# Mutating a minibinder against an Imm-5-like domain

The most distinctive residue at this site is a tyrosine on the target, whose ring is approached by side chains from two different binder helices. The target is an Imm-5-like domain-containing protein from Candidatus Scalindua sp., possibly just one domain of it, and the binder is a 64-residue miniprotein. Every structure and binding outcome below is a prediction, with no affinity measurement behind it.

Target sequence: MKKQIKKLKKLDPCVEAIEWLKDQDNRQQAWNDCGRGDWMLWLLGKQSGPPEGKKRKLLVLACCECAKLSLKYVKKGEKKPLIAIETAEKWVNGEATINEVRTAYAYAYASAASAAYASAAYAGVLKECADIVIKHYPEAPKL

Starting binder: MKNKKIFTIIFFLFLMIIASLLGILTKEDKEKFDKLFEETKKEYDEPDKKLLDEMQKAFKNIIN

Computed backbone of the complex, before any changes:
Amino acid sequence: MKKQIKKLKKLDPCVEAIEWLKDQDNRQQAWNDCGRGDWMLWLLGKQSGPPEGKKRKLLVLACCECAKLSLKYVKKGEKKPLIAIETAEKWVNGEATINEVRTAYAYAYASAASAAYASAAYAGVLKECADIVIKHYPEAPKL
Amino acid sequence: MKNKKIFTIIFFLFLMIIASLLGILTKEDKEKFDKLFEETKKEYDEPDKKLLDEMQKAFKNIIN
Repeated sequence: MKKQIKKLKKLDPCVEAIEWLKDQDNRQQAWNDCGRGDWMLWLLGKQSGPPEGKKRKLLVLACCECAKLSLKYVKKGEKKPLIAIETAEKWVNGEATINEVRTAYAYAYASAASAAYASAAYAGVLKECADIVIKHYPEAPKL
Repeated sequence: MKNKKIFTIIFFLFLMIIASLLGILTKEDKEKFDKLFEETKKEYDEPDKKLLDEMQKAFKNIIN
């Protein structure tokens, strides 16, 4: 892991991710066992290429799937969060403009005050997110 | 009220990650999100506060 950590440090990662990696056996094992989907998306984001490229679009789709995990905690009847996620998916497929995505995201942000009850689910959401990332990216990213 | 803020912030974390990847995240959006994280961290004790801090750091690094 030391060689991989040296390469990763050039990307200015959070200290907590580096400390976790020090205890891992190898790159692929660390990827398979990581429970932090946000860290994993960070790394994929750094390697995803230009905004309209194929790699970026695939990553956007994976992120949208992760965002959908939180929809069950949104106030019943509130659709703006779902519309924002779906508009980004439409953009990937050429079915929406970037301005339509921006507008949908502004509406979702403005409606942000609503949340359902769920006292301890947020760490579990990050783990579910990690599982989604591994489903789309089963091989650990090369550094 | 506490639980509402945590789930709102997780949803916004992923929404902001998507916006960053699409190139539509503004400097004002980043500042609003940072303030929301700081306010939320004040309402929680460990280990939740540490997790919120780690999520905030991960987001900041994605936008670079």

The binder's first helix lays hydrophobic side chains along the target, from that tyrosine, Tyr122, to Val60 and Trp91. Its third helix runs from the same tyrosine toward the target's Glu16, Asp12 and Trp42. All mutations are in the binder, and each mutant is compared with the parent sequence, meaning the best design so far.

## Ile24 to Gly

The predicted outcome for Ile24 to Gly is a loss of affinity. In the loop after helix 1, the isoleucine rests against the target's Ile98, Val101 and Arg102, whereas glycine offers only a backbone hydrogen bond to Arg102. Losing that nonpolar cover probably explains the drop, and the parent stays.

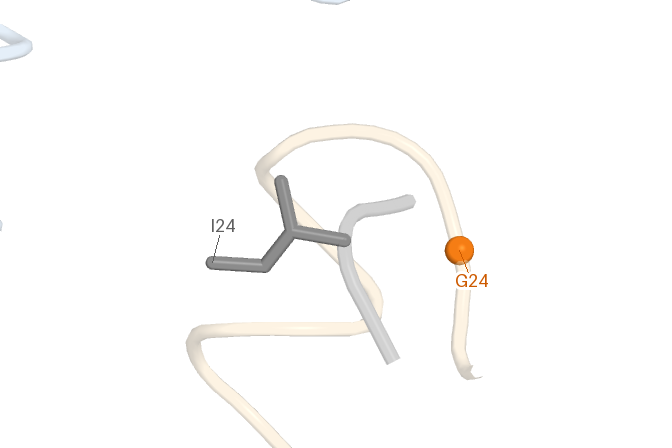
Ile24 to Gly, with the old binder overlaid on the new pose: old side chains are gray, new ones orange and target residues blue, though none is near enough to draw here. Only one of the repeated predictions is pictured each time, with dashes for its possible hydrogen bonds; the text follows the consensus of the predictions, so the two can differ.

## Leu13 to His

As a variant of the parent, Leu13 to His is predicted to bind about equally well. The helix 1 leucine only grazes the target's Asp38, and histidine settles against it. A polar ring is a reasonable neighbor for a carboxylate, but brings no evident gain and is not kept.

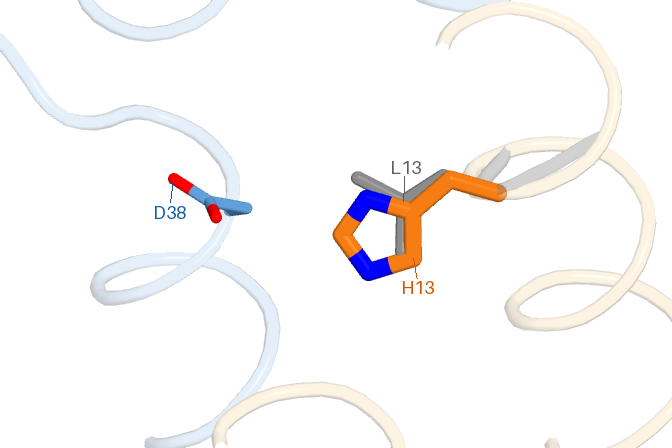
Leu13 to His beside the target's Asp38.

## Lys4 to Ile, Lys32 to Arg and Leu51 to Ile

With Lys4 to Ile, Lys32 to Arg and Leu51 to Ile, the modelled interface binds worse. Position 4 goes from no steady contact to brushing the target's Tyr117, Ala118 and Ser119. Positions 32 and 51 keep their target partners, Tyr109 and Tyr122. Elsewhere, binder Phe7 loses target Ala118 and binder Phe14 loses target Leu126. No single mutation can be blamed, and the set is dropped.

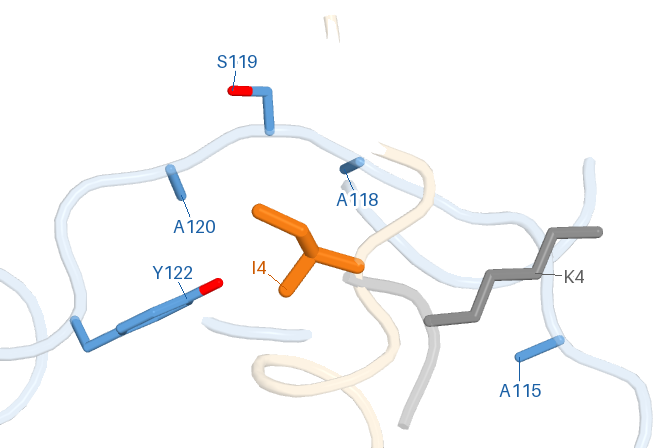
Lys4 to Ile with the target's Ala115, Ala118, Ser119, Ala120 and Tyr122.

## Phe12 to Leu

Predicted binding after Phe12 to Leu is about the same. Both side chains reach from helix 1 to the target's Tyr109 and Ala112, suggesting that this patch needs no aromatic partner. The parent keeps phenylalanine.

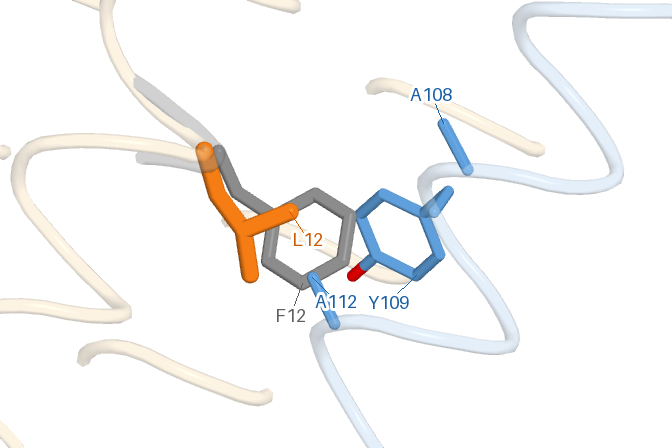
Phe12 to Leu facing the target's Ala108, Tyr109 and Ala112.

## Leu21 to Asp, Ile24 to Gln and Glu54 to Tyr

With Leu21 to Asp, Ile24 to Gln and Glu54 to Tyr in place, the binder is expected to bind far worse. The mutant has no reliable docked arrangement, so its contacts cannot be read. In the parent, Leu21 covers the target's Arg56, Leu59 and Val60, Ile24 covers the Ile98 patch, and Glu54 forms a salt bridge with target Arg36. Putting polar groups on those hydrophobic surfaces is a plausible cause, although the three effects cannot be separated. None is kept.

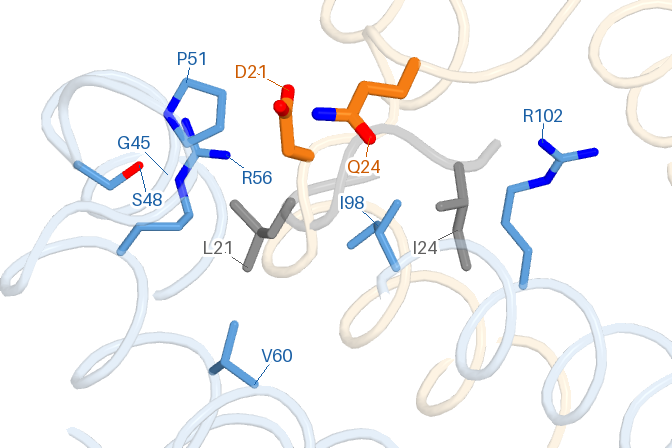
Leu21 to Asp and Ile24 to Gln with target residues including Arg56, Val60, Ile98 and Arg102.

## Phe12 to Leu, Leu51 to Asp and Asn64 to Trp

Phe12 to Leu, Leu51 to Asp and Asn64 to Trp give essentially no change in predicted affinity. Leu12 again meets the target's Tyr109 and Ala112. In helix 3, Asp51 stays against target Tyr122 and adds a hydrogen bond, which may offset its lost hydrophobicity. The terminal tryptophan, like the asparagine, hardly reaches target Lys46. The parent is unchanged.

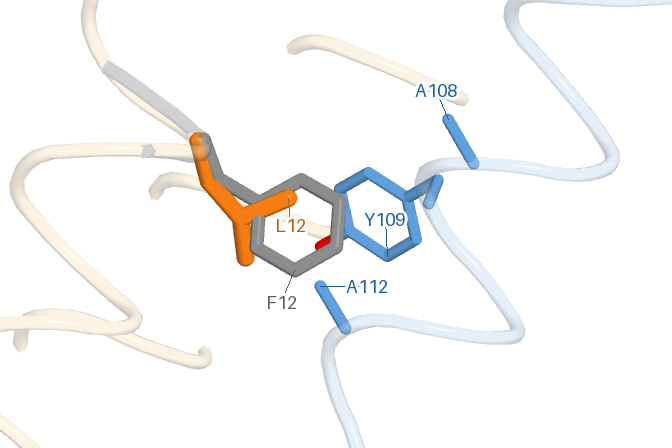
Phe12 to Leu in this triple mutant, near the target's Ala108, Tyr109 and Ala112.

## Leu15 to Val

Leu15 to Val makes a roughly equal binder in the prediction. The shorter side chain still touches the target's Tyr105, while nearby helix 1 residues trade some partners. A smaller aliphatic group appears sufficient, but leucine stays.

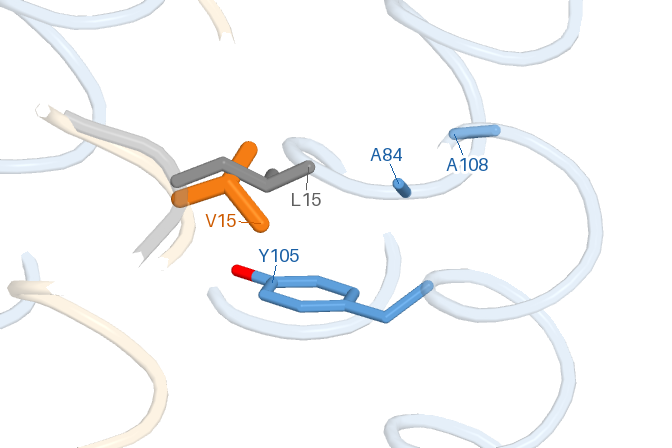
Leu15 to Val with the target's Ala84, Tyr105 and Ala108.

## Ile62 to Tyr

For the Ile62 to Tyr mutant, the computed interface binds much as before. Near the end of helix 3, tyrosine keeps isoleucine's contact with the target's Trp42 and also reaches Leu41. There seems to be room for a ring without a reward for it, so it is not adopted.

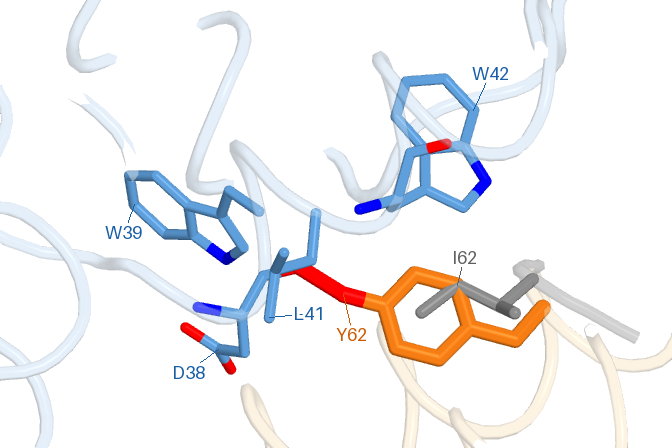
Ile62 to Tyr beside the target's Asp38, Trp39, Leu41 and Trp42.

## Asn61 to Trp

Expected binding after Asn61 to Trp is about level with the parent. The helix 3 asparagine hydrogen-bonds to the backbone of target Asp12 and leans on Trp42. Tryptophan keeps both and spreads over the target's Asp12, Pro13, Cys14, Ala17 and Trp39, while a backbone hydrogen bond to Lys46 disappears. The contacts do not explain why this broader footprint earns nothing. Asparagine stays for this step.

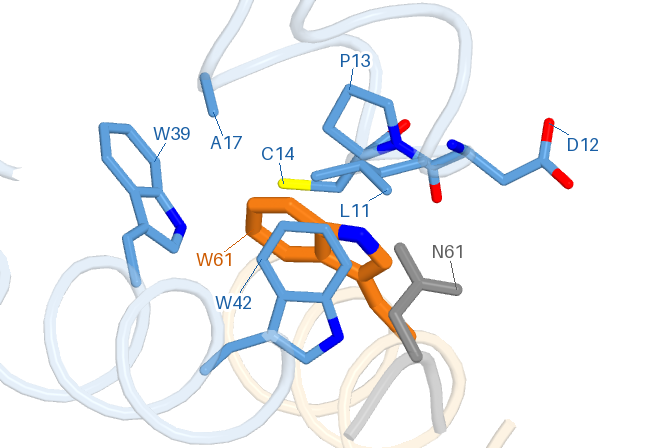
Asn61 to Trp among the target's Asp12, Pro13, Cys14, Trp39 and Trp42.

## Leu15 to Ile, Asp48 to Met and Leu51 to Glu

Carrying Leu15 to Ile, Asp48 to Met and Leu51 to Glu, the binder is predicted to bind about the same. Ile15 holds on to the target's Tyr105. Met48 gives up aspartate's hydrogen bond and packing with target Tyr122, but Glu51 stays on that ring and binder Met55 joins it. Helix 3 apparently has several ways to cover the tyrosine. The set is not carried forward.

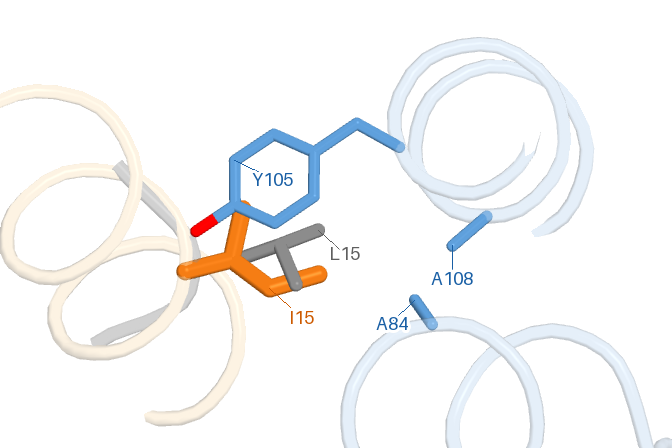
Leu15 to Ile with the target's Ala84, Tyr105 and Ala108.

## Thr8 to Ser, Ala19 to Gly and Glu54 to Ser

The predicted result of Thr8 to Ser, Ala19 to Gly and Glu54 to Ser is little change in affinity. In helix 1, Ser8 lets go of the target's Ala112 and Gly19 only skims Tyr105. Ser54 turns the salt bridge with target Arg36 into a hydrogen bond and removes a negative charge beside target Glu16. Losses and gains may cancel, and the parent stays.

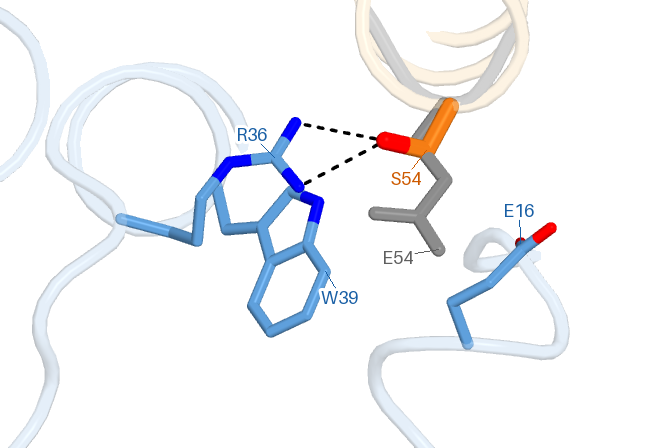
Glu54 to Ser near the target's Glu16, Arg36 and Trp39.

## Asn64 to Gln

Asn64 to Gln is modelled as about as effective as the parent. The C-terminal asparagine only brushes the target's Lys46, and glutamine has no lasting contact, so little seems to be at stake. It is not kept.

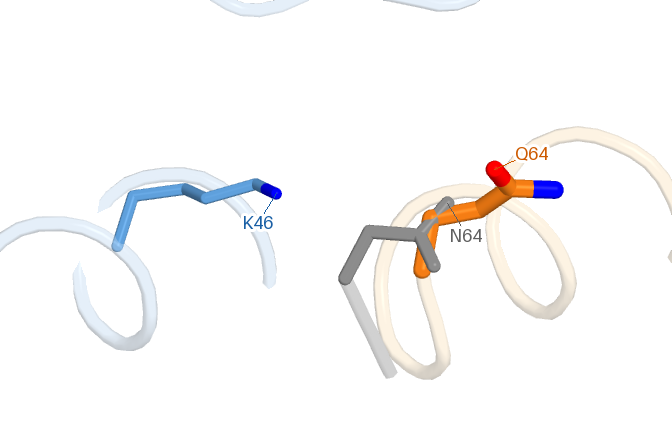
Asn64 to Gln and the target's Lys46.

## Met16 to Lys

The Met16 to Lys interface is predicted to bind much like the parent's. This helix 1 methionine makes only glancing contact with the target's Tyr109, and lysine makes no steady contact. The charge is probably tolerated because it can stay in solvent. The parent is retained.

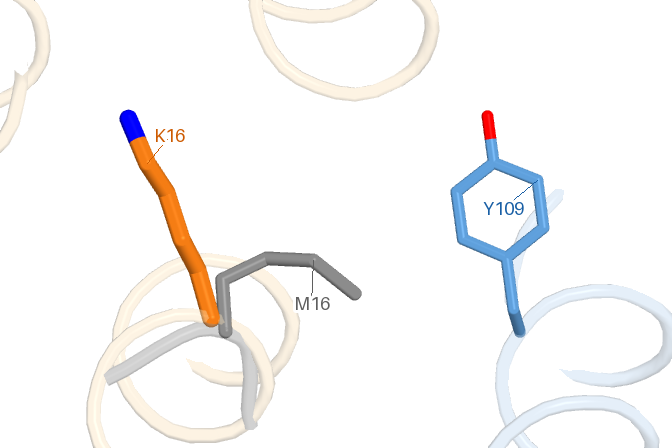
Met16 to Lys and the target's Tyr109.

## Leu15 to Phe, Leu21 to Gln and Lys32 to Leu

Predicted binding after Leu15 to Phe, Leu21 to Gln and Lys32 to Leu is weaker. Phe15 extends beyond the target's Tyr105 to Pro81, Ala84, Ile85, Ala108 and Tyr109. Gln21 hydrogen-bonds to target Arg56 and still touches Leu59, but loses Val60, while Leu32 leaves target Tyr109. The binder also shifts on the target. The bulky ring may displace helix 1, or glutamine may anchor it poorly, and the set is discarded.

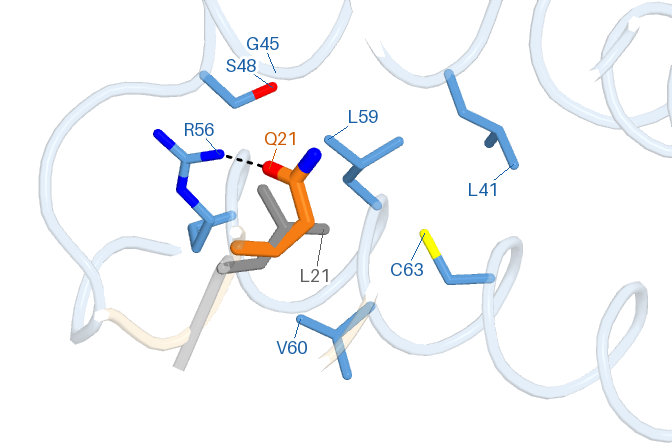
Leu21 to Gln with target residues including Arg56, Leu59 and Val60.

## Leu22 to Ile, Asp29 to Glu and Asn61 to Lys

With Leu22 to Ile, Asp29 to Glu and Asn61 to Lys, the binder is expected to bind far better. At the end of helix 1, Ile22 keeps the target's Val60 and Trp91 and adds Ala88. In helix 2, Glu29 reaches target Tyr109, where aspartate had no steady partner.

Lys61 gives up asparagine's contacts with the target's Trp42 and Lys46. It keeps the hydrogen bond to the Asp12 backbone, lies along Pro13 and Cys14, and forms a salt bridge with Asp12. Tryptophan covered this loop without benefit, so the charge pairing is an attractive explanation, but no mutant isolates it. All three mutations enter the new parent sequence.

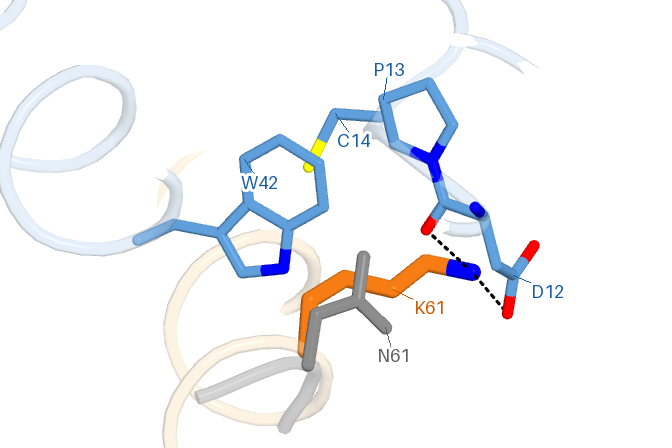
Asn61 to Lys with the target's Asp12, Pro13, Cys14 and Trp42.

## Leu51 to Ile

On the new parent, Leu51 to Ile gives a predicted gain of affinity. Both isomers touch the target's Tyr122 and Ala123, so the local contacts do not explain it. Binder Asn3, Ile6 and Phe7 pick up the target's Tyr117, Ala120 and Ser70 respectively, hinting that helix 1 seats differently. Meanwhile, binder Asp48 loses its hydrogen bond to Tyr122 and binder Ile22 loses target Ala88.

This mutation was part of an earlier weaker triple, so its companions or that background probably mattered. It now joins the parent sequence.

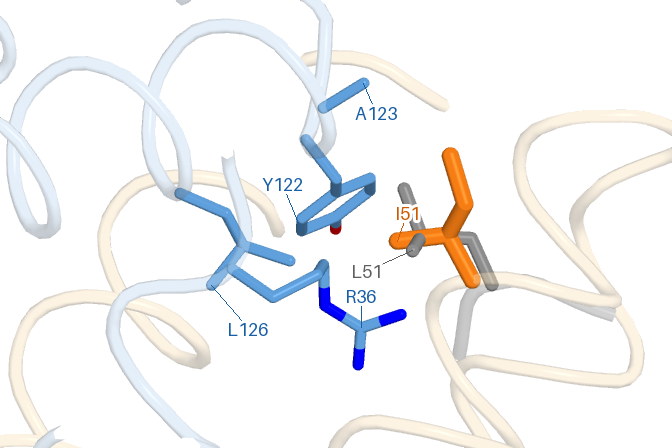
Leu51 to Ile beside the target's Arg36, Tyr122, Ala123 and Leu126.

## Lys32 to Arg

Lys32 to Arg is predicted to be about as good a binder as the parent. In this background, neither side chain has a steady target contact from helix 2, and the charge is conserved. Lysine stays.

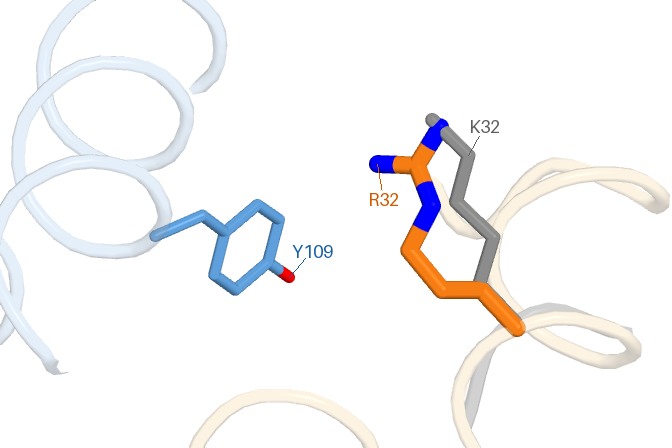
Lys32 to Arg and the target's Tyr109.

## Lys4 to Ile, Ser20 to Lys and Lys32 to Arg

For Lys4 to Ile, Ser20 to Lys and Lys32 to Arg, the modelled interface binds worse. Ile4 settles on the target's Ala116, which lysine only grazed, and Arg32 brushes target Tyr109. Ser20 lay lightly against target Arg56, whereas Lys20 brings a positive charge close to target Lys46. Binder Asn3, Ile6 and Ile9 also lose the target's Tyr117, Ala120 and Tyr122. Repulsion and a loosened N-terminus could both contribute, and the parent stays.

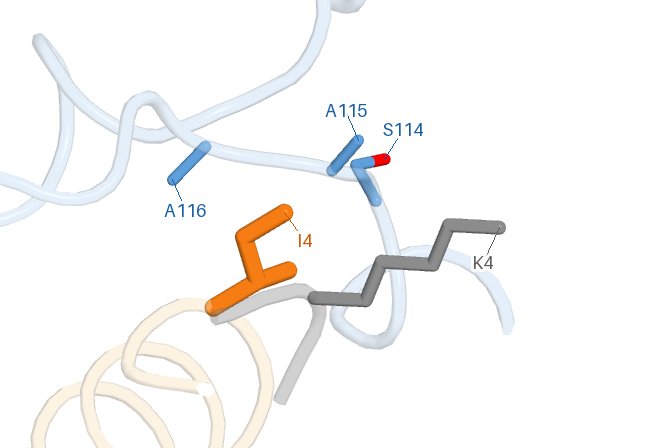
Lys4 to Ile near the target's Ser114, Ala115 and Ala116.

## Lys4 to Ile, Lys32 to Arg and Ala58 to Ser

Computed binding after Lys4 to Ile, Lys32 to Arg and Ala58 to Ser is weaker. Neither Ile4 nor Arg32 holds the target steadily. In helix 3, Ser58 keeps alanine's contact with target Asp38 and adds a hydrogen bond, yet binder Asn3 and Ile6 again lose the target's Tyr117 and Ala120. Every mutant containing Ile4 fares worse, and Arg32 alone is neutral, so suspicion falls on Ile4, although it is never tested alone. The set is not kept.

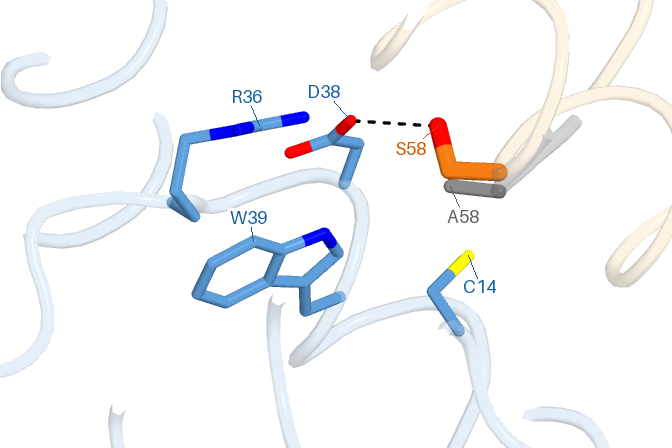
Ala58 to Ser with the target's Cys14, Arg36, Asp38 and Trp39.

## The resulting binder

The best design carries Leu22 to Ile, Asp29 to Glu, Leu51 to Ile and Asn61 to Lys. It is predicted to bind far better than the starting sequence, with a confidently modelled interface.

Final binder: MKNKKIFTIIFFLFLMIIASLIGILTKEEKEKFDKLFEETKKEYDEPDKKILDEMQKAFKKIIN

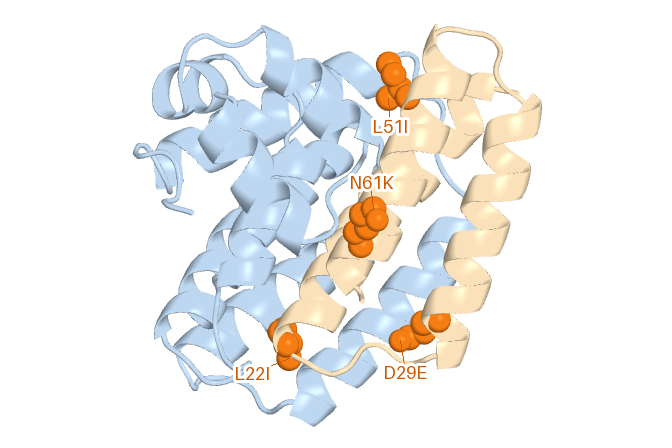
The whole final complex, with the target pale blue, the binder pale orange and side chains that differ from the start as orange spheres.

## What this target wants from a binder

The predictions favor a long hydrophobic face on helix 1. Binder Phe7, Phe11, Phe14 and Ile18, none of them mutated here, cover target surface that includes Tyr73, Pro81, Ala67 and Cys63. Binder Leu21, Ile22 and Ile24 continue that face over the target's Leu59, Val60, Trp91 and Ile98, where sizeable aliphatic side chains look best. Binder position 12 accepts leucine or phenylalanine, and position 15 accepts leucine, valine or isoleucine.

Around the target's Tyr122, the models favor packing from both helices, with isoleucine preferred to leucine at binder position 51 and acidic residues tolerated there in combinations. Toward the target's acidic Asp12 and Glu16, they favor the lysines at binder positions 61 and 57, though Lys61 shares its credit with Ile22 and Glu29.

The clearest thing to avoid is stripping the side chain from binder position 24. Polar residues at 21, phenylalanine at 15, lysine at 20 and isoleucine at 4 also deserve caution, though each appears only in combinations. Extra bulk at binder positions 61 and 62 adds contact without improving predicted binding.